A nanobody against a bacterial rRNA methyltransferase

The surface this binder covers consists of one face of a helix, the strand beside it, and a small part of a second helix. It belongs to the bacterial 23S rRNA (cytidine1920-2'-O)/16S rRNA (cytidine1409-2'-O)-methyltransferase, and the binder is a nanobody of 125 residues.

Target sequence: MAKTRVDQMLVDRGLAESRTRAQALIMAGLVFAGTRKVDKPGQTLAEDVALDVRGRDHPWVSRGGIKLAHGLDHFGWDVTDTVAIDVGSSTGGFTDVLLSRGAARVYAVDSGTNQLAWKLRQDPRVVVHEQTSARILTAAHIPEPVDLIVCDASFIGLAKVLERPMSFATPGARLLALIKPQFEAGRSEVGKGGVVRDPEVRTRVCDAVVAWLSASGWPVSGVVESPITGPEGNVEYLVAAIRD

Starting nanobody: EVQLVESGGGVVQPGRSLRLSCAASGFTISKYNMHWVRQAPGKGLEWIGNILRIGTAVYNPSLKSLVTISRDDSTNTLYLQMNSLRAEDTAIYYCARPGGLGYFIGPGTDGLAYWGKGTLVTVSS

Predicted complex (target, then binder):
Amino acid sequence: MAKTRVDQMLVDRGLAESRTRAQALIMAGLVFAGTRKVDKPGQTLAEDVALDVRGRDHPWVSRGGIKLAHGLDHFGWDVTDTVAIDVGSSTGGFTDVLLSRGAARVYAVDSGTNQLAWKLRQDPRVVVHEQTSARILTAAHIPEPVDLIVCDASFIGLAKVLERPMSFATPGARLLALIKPQFEAGRSEVGKGGVVRDPEVRTRVCDAVVAWLSASGWPVSGVVESPITGPEGNVEYLVAAIRD
Amino acid sequence: EVQLVESGGGVVQPGRSLRLSCAASGFTISKYNMHWVRQAPGKGLEWIGNILRIGTAVYNPSLKSLVTISRDDSTNTLYLQMNSLRAEDTAIYYCARPGGLGYFIGPGTDGLAYWGKGTLVTVSS
């Protein structure tokens, strides 16, 4: 029996629309040969192998939505009628989750340009602040108190990026953010390819973020590992806190 | 050998307070995020809270006003202070430690590998 790359087989069988998409499904841990998880896109298998794509692909504009959906489910948070800031919105995976779950308004804040998916940009509940650092937000950007802050920002530590957005929150507001060790750790602690592989570094980073939130009047409700890694393979964590 | 021994349980009247202890041996308690978990009769496990290596405590929001977790590093002992006890607080109370390299604060118990045998608290008139 001829052998073919599994990412190509997914395309050939109509289980993925492109090899890039097939590779994403494999990286997400959703592809199985029988009971065995397929974890390498270039792995070759017999062309007659039974392949299964388990679970559904995410319905969000980006894989980032998987992280927020997991966090909301894990912590049992209902976001119906909330006013939220999406810090580091990018393509809008977090914004998409919030809208699908009934948020009343989402301030999508990102320093980049023209990244937010068109369907989100067109939703009247979304206020878009691209080319805007979260660190310089004003009342003109966010003219009302917010109930929820979500953050999937890259290339910056949480304490720096969240200080200003947190000033718009009221007592009882919720925060759900990604702790990304690669952006919290010292440069010497980030390994090859930008990956923090040392579990002690990851632990220290998480402890520091929890201590900072607690000292800032945002007692932490919990921390759980993200269901997916970052794009480079970094283990990431979801932290939930509620403002005093 | 990692061992956790809970004590301080017993029968207590509603409205009273109770402090549970967990004596740890085989490891240094301050090097781990330590947890309290309980199980009421006929119910599943309920995570109570955690104390971080750095001393910050994190609580199940539903229990936050009723409990305080603390630790004495000199005696390698974890404590759970419970106030204004109710009949629904009747349970076996466990202390627990993470086993693996993953970071976990809760809610939930999936990351907890080492458990004591528990101490029974009965809140009864």
């Amino acid at each position: 029996m001829a052998k073919t790359r599994v990412d190509q087989m997914l395309v050939d069988r109509g289980l993925a629309e492109s090899r890039t998409r097939a590779q994403a499904l494999i990286m997400a841990g959703l592809v199985f040969a029988g009971t065995r998880k397929v974890d390498k896109p270039g792995q070759t298998l017999a062309e007659d192998v039974a392949l299964d794509v388990r679970g559904r692909d995410h319905p969000w504009v980006s894989r980032g939505g998987i992280k927020l959906a997991h966090g909301l489910d894990h912590f049992g948070w209902d976001v119906t009628d909330t006013v939220a800031i999406d810090v580091g919105s990018s393509t809008g995976g977090f914004t998409d989750v919030l809208l699908s779950r009934g948020a009343a308004r989402v301030y999508a804040v990102d320093s980049g340009t023209n990244q937010l998916a068109w369907k989100l940009r067109q939703d009247p509940r979304v206020v878009v602040h691209e080319q805007t650092s979260a660190r310089i937000l004003t009342a003109a950007h966010i003219p009302e108190p917010v109930d929820l802050i979500v953050c999937d920002a890259s290339f910056i530590g949480l304490a720096k990026v969240l200080e200003r957005p947190m000033s718009f929150a009221t007592p009882g507001a919720r925060l759900l953010a990604l702790i990304k060790p690669q952006f919290e750790a010292g440069r010497s602690e980030v390994g090859k390819g930008g990956v923090v592989r040392d579990p002690e570094v990851r632990t220290r980073v998480c402890d520091a973020v929890v201590a900072w939130l607690s000292a800032s009047g945002w007692p932490v409700s919990g921390v759980v590992e993200s269901p997916i890694t970052g794009p480079e393979g970094n283990v990431e964590y979801l932290v939930a806190a509620i403002r005093d | 050998e990692v061992q956790l021994v809970e004590s301080g349980g017993g029968v207590v009247q509603p409205g009273r307070s109770l402090r549970l202890s967990c004596a740890a041996s085989g490891f240094t308690i301050s090097k781990y995020n330590m947890h309290w978990v309980r199980q009421a009769p006929g119910k599943g496990l309920e995570w109570i809270g955690n104390i971080l290596r750095i001393g910050t405590a994190v609580y199940n929001p539903s229990l936050k006003s009723l409990v305080t977790i603390s630790r004495d590093d000199s005696t390698n002992t974890l404590y759970l202070q419970m106030n204004s006890l109710r009949a629904e607080d009747t349970a076996i109370y466990y202390c627990a430690r993470p086993g693996g390299l993953g970071y976990f604060i809760g809610p939930g118990t999936d990351g907890l590998a080492y458990w004591g045998k528990g101490t029974l608290v009965t809140v009864s008139s």

Residues are numbered sequentially along each chain, not by an antibody scheme. On the target, the main helical face runs from Pro199 to Ser214, the strand includes Ser221 to Val224, and the second helix supplies His74 and Phe75. The nanobody meets them with two of its binding loops, CDR2 and CDR3. Each variant is made from the best design so far and compared with it. All structures and binding effects here are computed estimates that experiments would have to confirm.

We begin with Y103F in CDR3. The binder's Tyr103 lies against the target's Thr203, Cys206, Asp207, Val223 and Tyr237, and hydrogen bonds to the side chain and backbone of Asp207. Once Y103F is made, the predicted interaction with the target is undermined. The variant has no reliably modeled position, but phenylalanine lacks only the hydroxyl, so lost hydrogen bonding is the likely cause. Tyrosine stays.

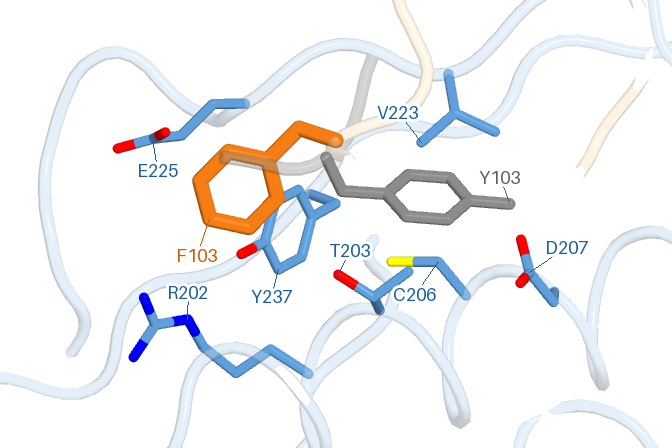
Y103F is shown with the old side chain in gray, the new one in orange, and target residues, including Thr203, Asp207 and Tyr237, in blue. In every panel, a dashed line is a polar contact in that particular model; some don't hold up in repeat predictions, and the text doesn't count them.

Y103E exchanges the same ring, which spans the target's helix and strand, for a short acid. The modeled change appears to impair binding, and it is set aside. Its contacts are uncertain, though a carboxylate would plausibly be repelled by the target's Asp207 and fill less space.

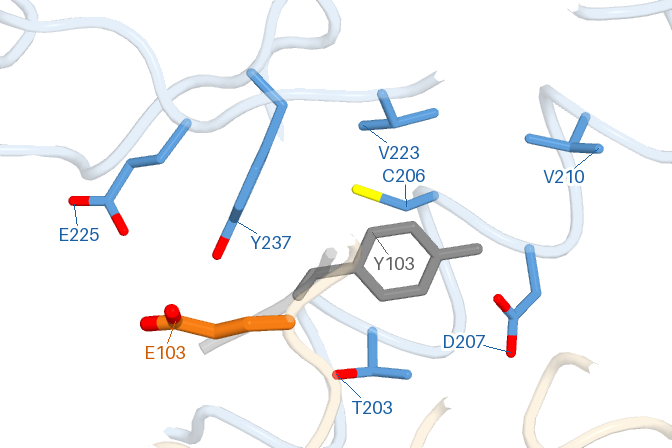
Y103E is shown among the target's Cys206, Asp207, Val223 and Glu225.

I105V shortens a CDR3 residue that touches the target's Val210, Gly222 and Val223 and forms a backbone hydrogen bond with Val223. Of the two, the starting design and the I105V variant, the better predicted binder is the variant, so the change is carried forward. Val105 keeps the strand contacts and the hydrogen bond but no longer reaches Val210. The smaller branched side chain may let the backbones pair more comfortably.

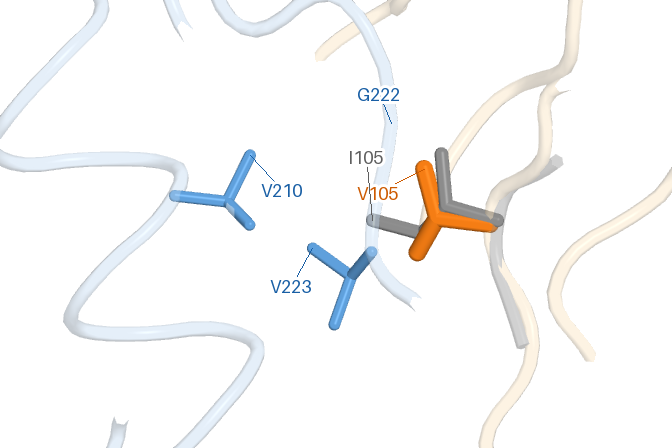
I105V is shown beside the target's Val210, Gly222 and Val223.

P107M replaces a CDR3 proline that rests on the target's His74 and Phe75 and hydrogen bonds through its backbone to His74. With P107M, the binder is expected to hold the target far less avidly, and proline is retained. No trustworthy arrangement of the complex emerges. Proline restricts the backbone, so it may hold this loop in a shape that methionine cannot maintain.

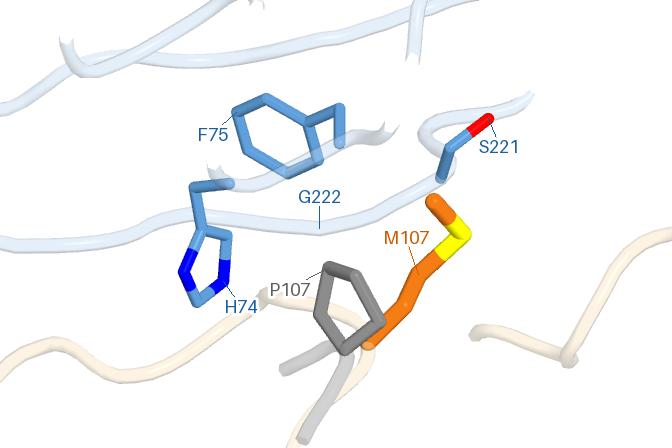
The P107M variant is laid onto the earlier design's pose, near the target's His74 and Phe75.

L101G removes a CDR3 side chain that leans on the target's Pro199. Once L101G is made, the computed interaction is greatly strengthened, and this becomes the best design so far. Gly101 only grazes the target's Pro199 and Arg202. Elsewhere, the binder's Arg53 and Ile54 gain packing on the target's Asp207 and Ala211, respectively. The binder's Val58 leaves the target's Val220, its Lys64 loses a salt bridge to Asp244, and its Tyr103 loses the bond to the Asp207 backbone. Removing leucine may let the nanobody settle differently along the helix, although these mixed shifts do not explain so large a gain.

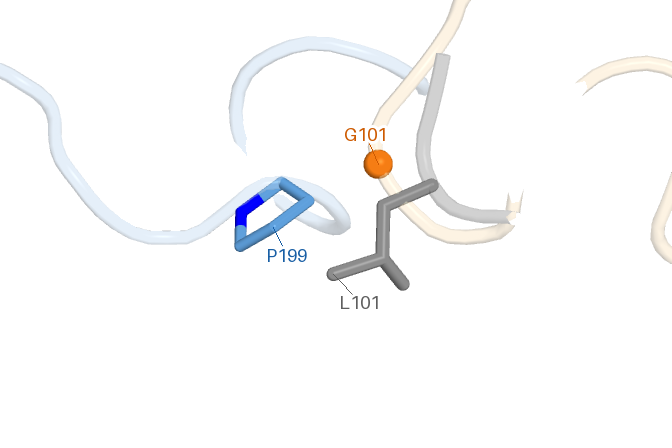
L101G is shown next to the target's Pro199.

T56L alters a CDR2 threonine that has no lasting contact with the target. What is modeled here is a larger, nonpolar side chain, and it appears to enhance binding, so T56L joins I105V and L101G. Leu56 just brushes the target's Val210 and Ser214. It may shelter the edge of a hydrophobic patch, but such light contact is thin evidence for a mechanism.

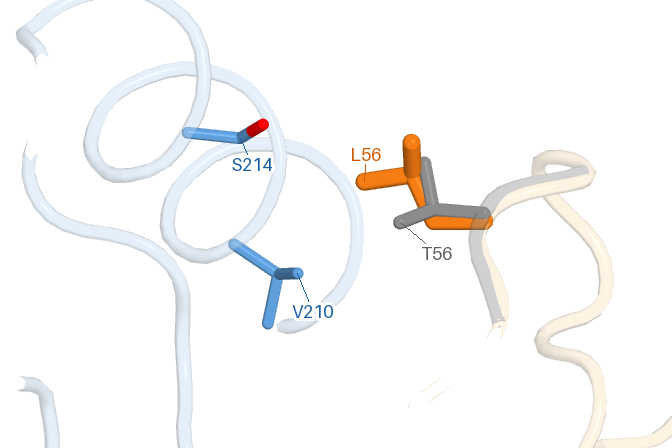
T56L is shown with the target's Val210 and Ser214.

G106D adds an acidic side chain to a CDR3 glycine whose backbone hydrogen bonds to that of the target's Val223. Of the two, the best design so far and the G106D variant, the former is predicted to bind far better, and glycine stays. Asp106 hydrogen bonds to the target's His74 and touches both His74 and Val224, but the backbone bond is gone. The binder's Leu52, Phe104 and Pro107 also lose their packing on Val210, Val224 and His74, respectively. Making room for aspartate probably pushes the loop off the strand.

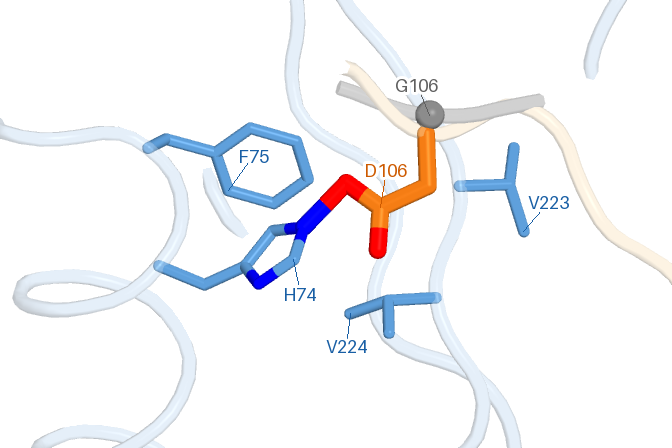
G106D is shown among the target's His74, Phe75, Val223 and Val224.

Y103I returns to the binder's Tyr103, which now lies against the target's Thr203, Cys206, Val223 and Tyr237 and hydrogen bonds to Asp207. With Y103I, the binder may well bind far less avidly, by this prediction, and the change is dropped. The model cannot place the variant with confidence. Isoleucine is hydrophobic, but presumably cannot stand in for a long, flat ring with a polar tip.

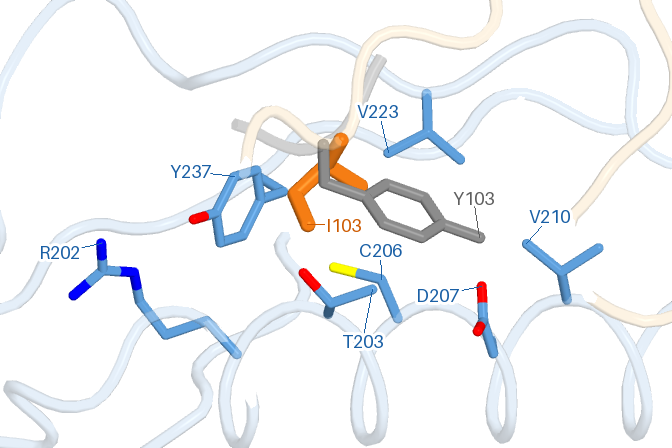
Y103I is shown with the target's Thr203, Cys206, Asp207 and Val223.

I54M puts an unbranched side chain in place of a CDR2 isoleucine that sits on the target's Asp207 and Ala211. Once I54M is made, the modeled interaction is weakened, so isoleucine remains. Met54 keeps only the Ala211 contact. The binder's Arg53 stops packing against Asp207, while its Tyr103 starts to. The compact, branched isoleucine probably fits this helical surface better than flexible methionine.

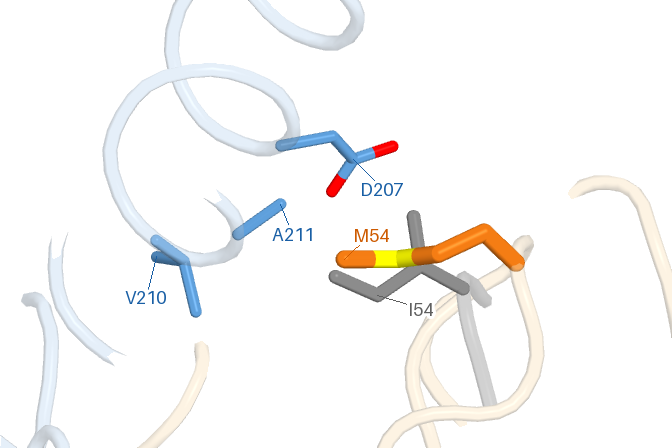
I54M is shown against the target's Asp207, Val210 and Ala211.

G101Q gives a side chain back to the binder's Gly101, which scarcely meets the target's Pro199 and Arg202. The modeled change appears to leave binding essentially unaffected, and glycine is kept. Gln101 rests on Pro199, as leucine did. This suggests that the earlier gain comes from removing something unfavorable about leucine, more than from a need for glycine.

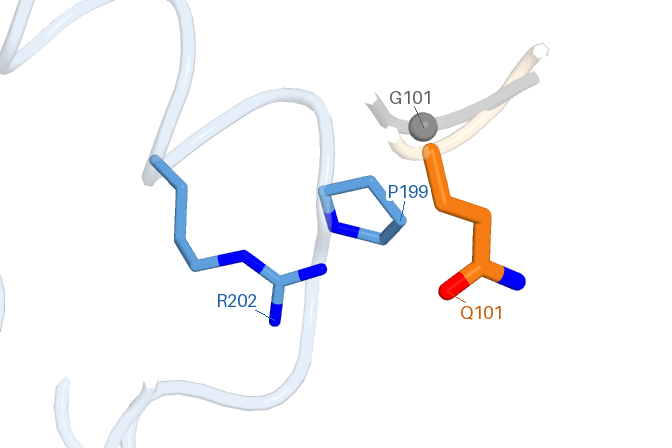
G101Q is shown near the target's Pro199 and Arg202.

I54R brings a positive charge to the place where the binder's Ile54 meets the target's Asp207 and Ala211. Between this variant and the best design so far, the variant is by far the poorer predicted binder, and it is discarded. Arg54 finds no stable partner, despite the nearby acid. The binder's Asn33 and Leu52 gain contact with Asp207, and its Leu56 with Val210, but its Arg53 and Val58 lose packing on Asp207 and Ser221, respectively. A long, charged side chain seems unable to sit where isoleucine does.

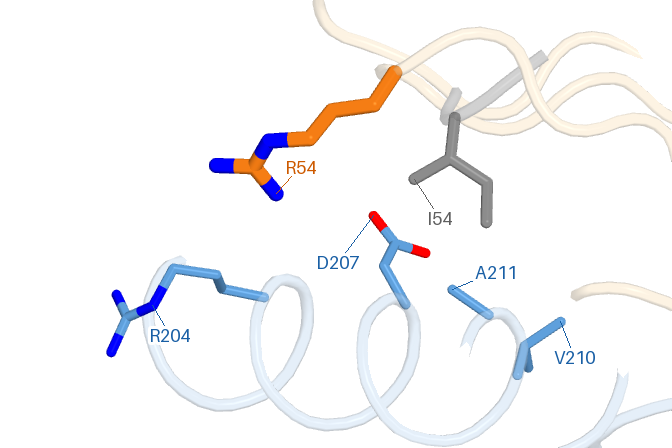
I54R is shown with the target's Arg204, Asp207, Val210 and Ala211.

Y103M substitutes a flexible, nonpolar chain for the tyrosine that bonds to the target's Asp207 and lies between helix and strand. With Y103M, the binder is expected to bind much less avidly, so tyrosine is kept. No dependable structure results, but flexibility apparently does not compensate for losing the ring and hydroxyl.

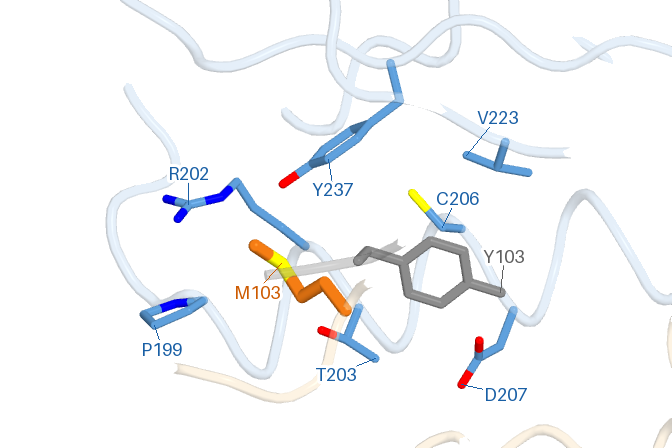
Y103M is shown among the target's Thr203, Cys206, Asp207 and Tyr237.

F104Y adds a hydroxyl to a CDR3 ring that lies on the target's Val224. Once F104Y is made, the predicted interaction is about the same as in the best design so far, which keeps phenylalanine. Tyr104 also lies on Val224, suggesting that the ring makes the contact and the hydroxyl adds little.

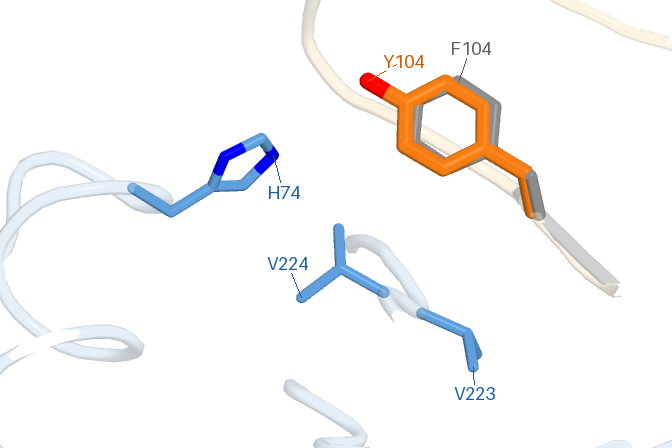
F104Y is shown beside the target's His74, Val223 and Val224.

Y103R replaces the binder's tyrosine, with its packing around the target's Cys206 and its hydrogen bond to Asp207. What is modeled in this case is an arginine, and it appears to impair binding severely. It is not adopted, and its placement is unresolved. Arginine could in principle pair with aspartate, but probably cannot reproduce the fit of the ring.

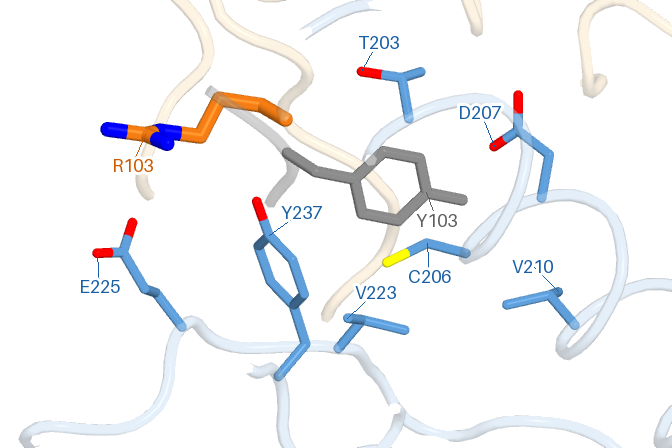
Y103R is shown with the target's Cys206, Asp207, Glu225 and Tyr237.

G106W places a bulky ring on the glycine whose backbone pairs with the target's Val223. Of the two designs, the best design so far is computed to be much the better binder, and it stands. Trp106 keeps the backbone bond and spreads over the target's Val220 to Val223. However, the binder's Arg53, Phe104 and Val105 lose packing on Asp207, Val224 and Gly222, respectively. As with aspartate, a side chain here seems to gain its contacts at its neighbors' expense.

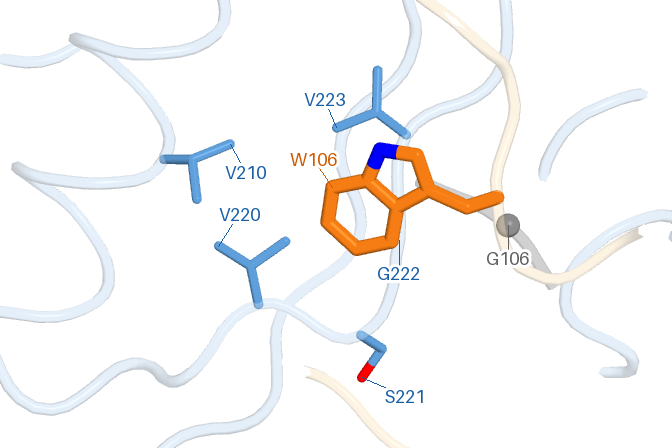
G106W is shown along the target's Val220, Ser221, Gly222 and Val223.

R53Q neutralizes a CDR2 arginine that forms salt bridges with the target's Glu200 and Asp207 and lies against Thr203 and Asp207. With R53Q, the binder is predicted to bind far less avidly, so arginine stays. Gln53 touches only Thr203. The binder's Leu52 and Leu56 gain contacts on the helix, while its Ile54 and Val58 lose Ala211 and Ser221, respectively. The missing charge pairing is the most likely cause.

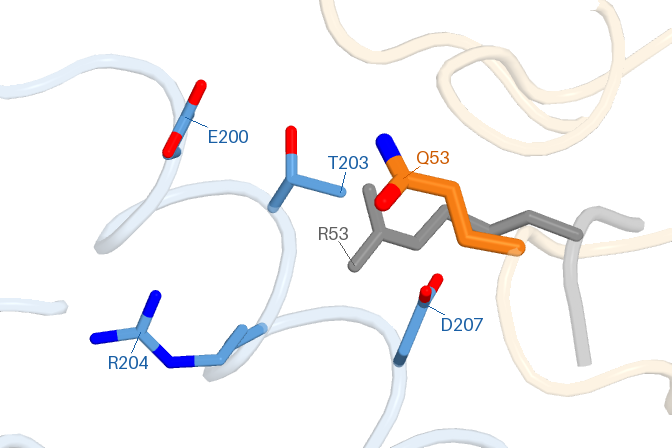
R53Q is shown with the target's Glu200, Thr203, Arg204 and Asp207.

L52W enlarges a CDR2 leucine that touches the target's Val210. Once L52W is made, the modeled interaction is badly undermined, and leucine is retained. Trp52 reaches the target's Val220 as well as Val210. Meanwhile, the binder's Arg53 loses its salt bridge to Glu200, its Val105 stops packing on Val223, and its Gly106 loses the backbone bond to Val223. The large ring may act as a wedge that displaces both loops.

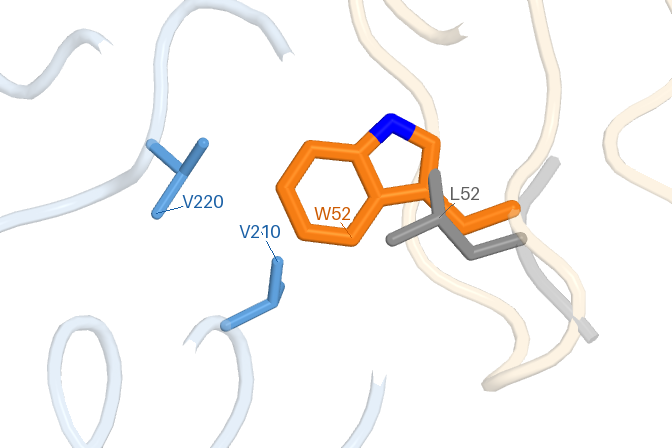
L52W is shown beside the target's Val210 and Val220.

The best design overall is T56L+L101G+I105V. It is predicted to bind far better than the starting nanobody, and its interface is modeled with confidence.

Final sequence: EVQLVESGGGVVQPGRSLRLSCAASGFTISKYNMHWVRQAPGKGLEWIGNILRIGLAVYNPSLKSLVTISRDDSTNTLYLQMNSLRAEDTAIYYCARPGGGGYFVGPGTDGLAYWGKGTLVTVSS

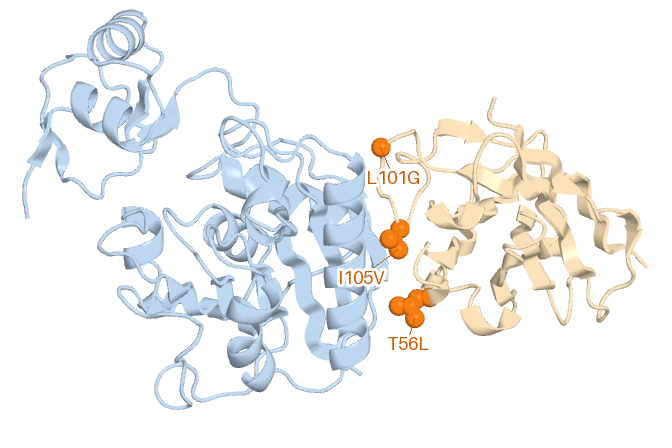
The whole final complex is shown with the target in pale blue, the binder in pale orange, and the side chains that differ from the start as orange spheres.

On the target's main helix, the predictions favor a binder that engages Asp207 from both loops. Binder position 103 calls for tyrosine, whose ring spans helix and strand and whose hydroxyl can bond to the acid; phenylalanine, glutamate, isoleucine, methionine and arginine all fare worse. Position 53 favors arginine, which pairs with the target's Glu200 and Asp207. Beside it, medium-sized hydrophobic side chains do best among those tried: leucine at 52 and 56, and isoleucine at 54.

Along the target's strand, the predictions favor close backbone pairing with Val223, through valine at binder position 105 and glycine at 106, followed by proline at 107 against the target's His74 and Phe75. Binder position 104 accepts phenylalanine or tyrosine, and 101 does better with glycine or glutamine than with leucine. The changes to avoid are extra bulk at 52, loss of the charge at 53, a long or charged side chain at 54, a side chain at 106, and loss of the proline at 107. New contacts made by one residue are a poor trade in these models when they dislodge the surrounding salt bridges, packing or backbone bonds.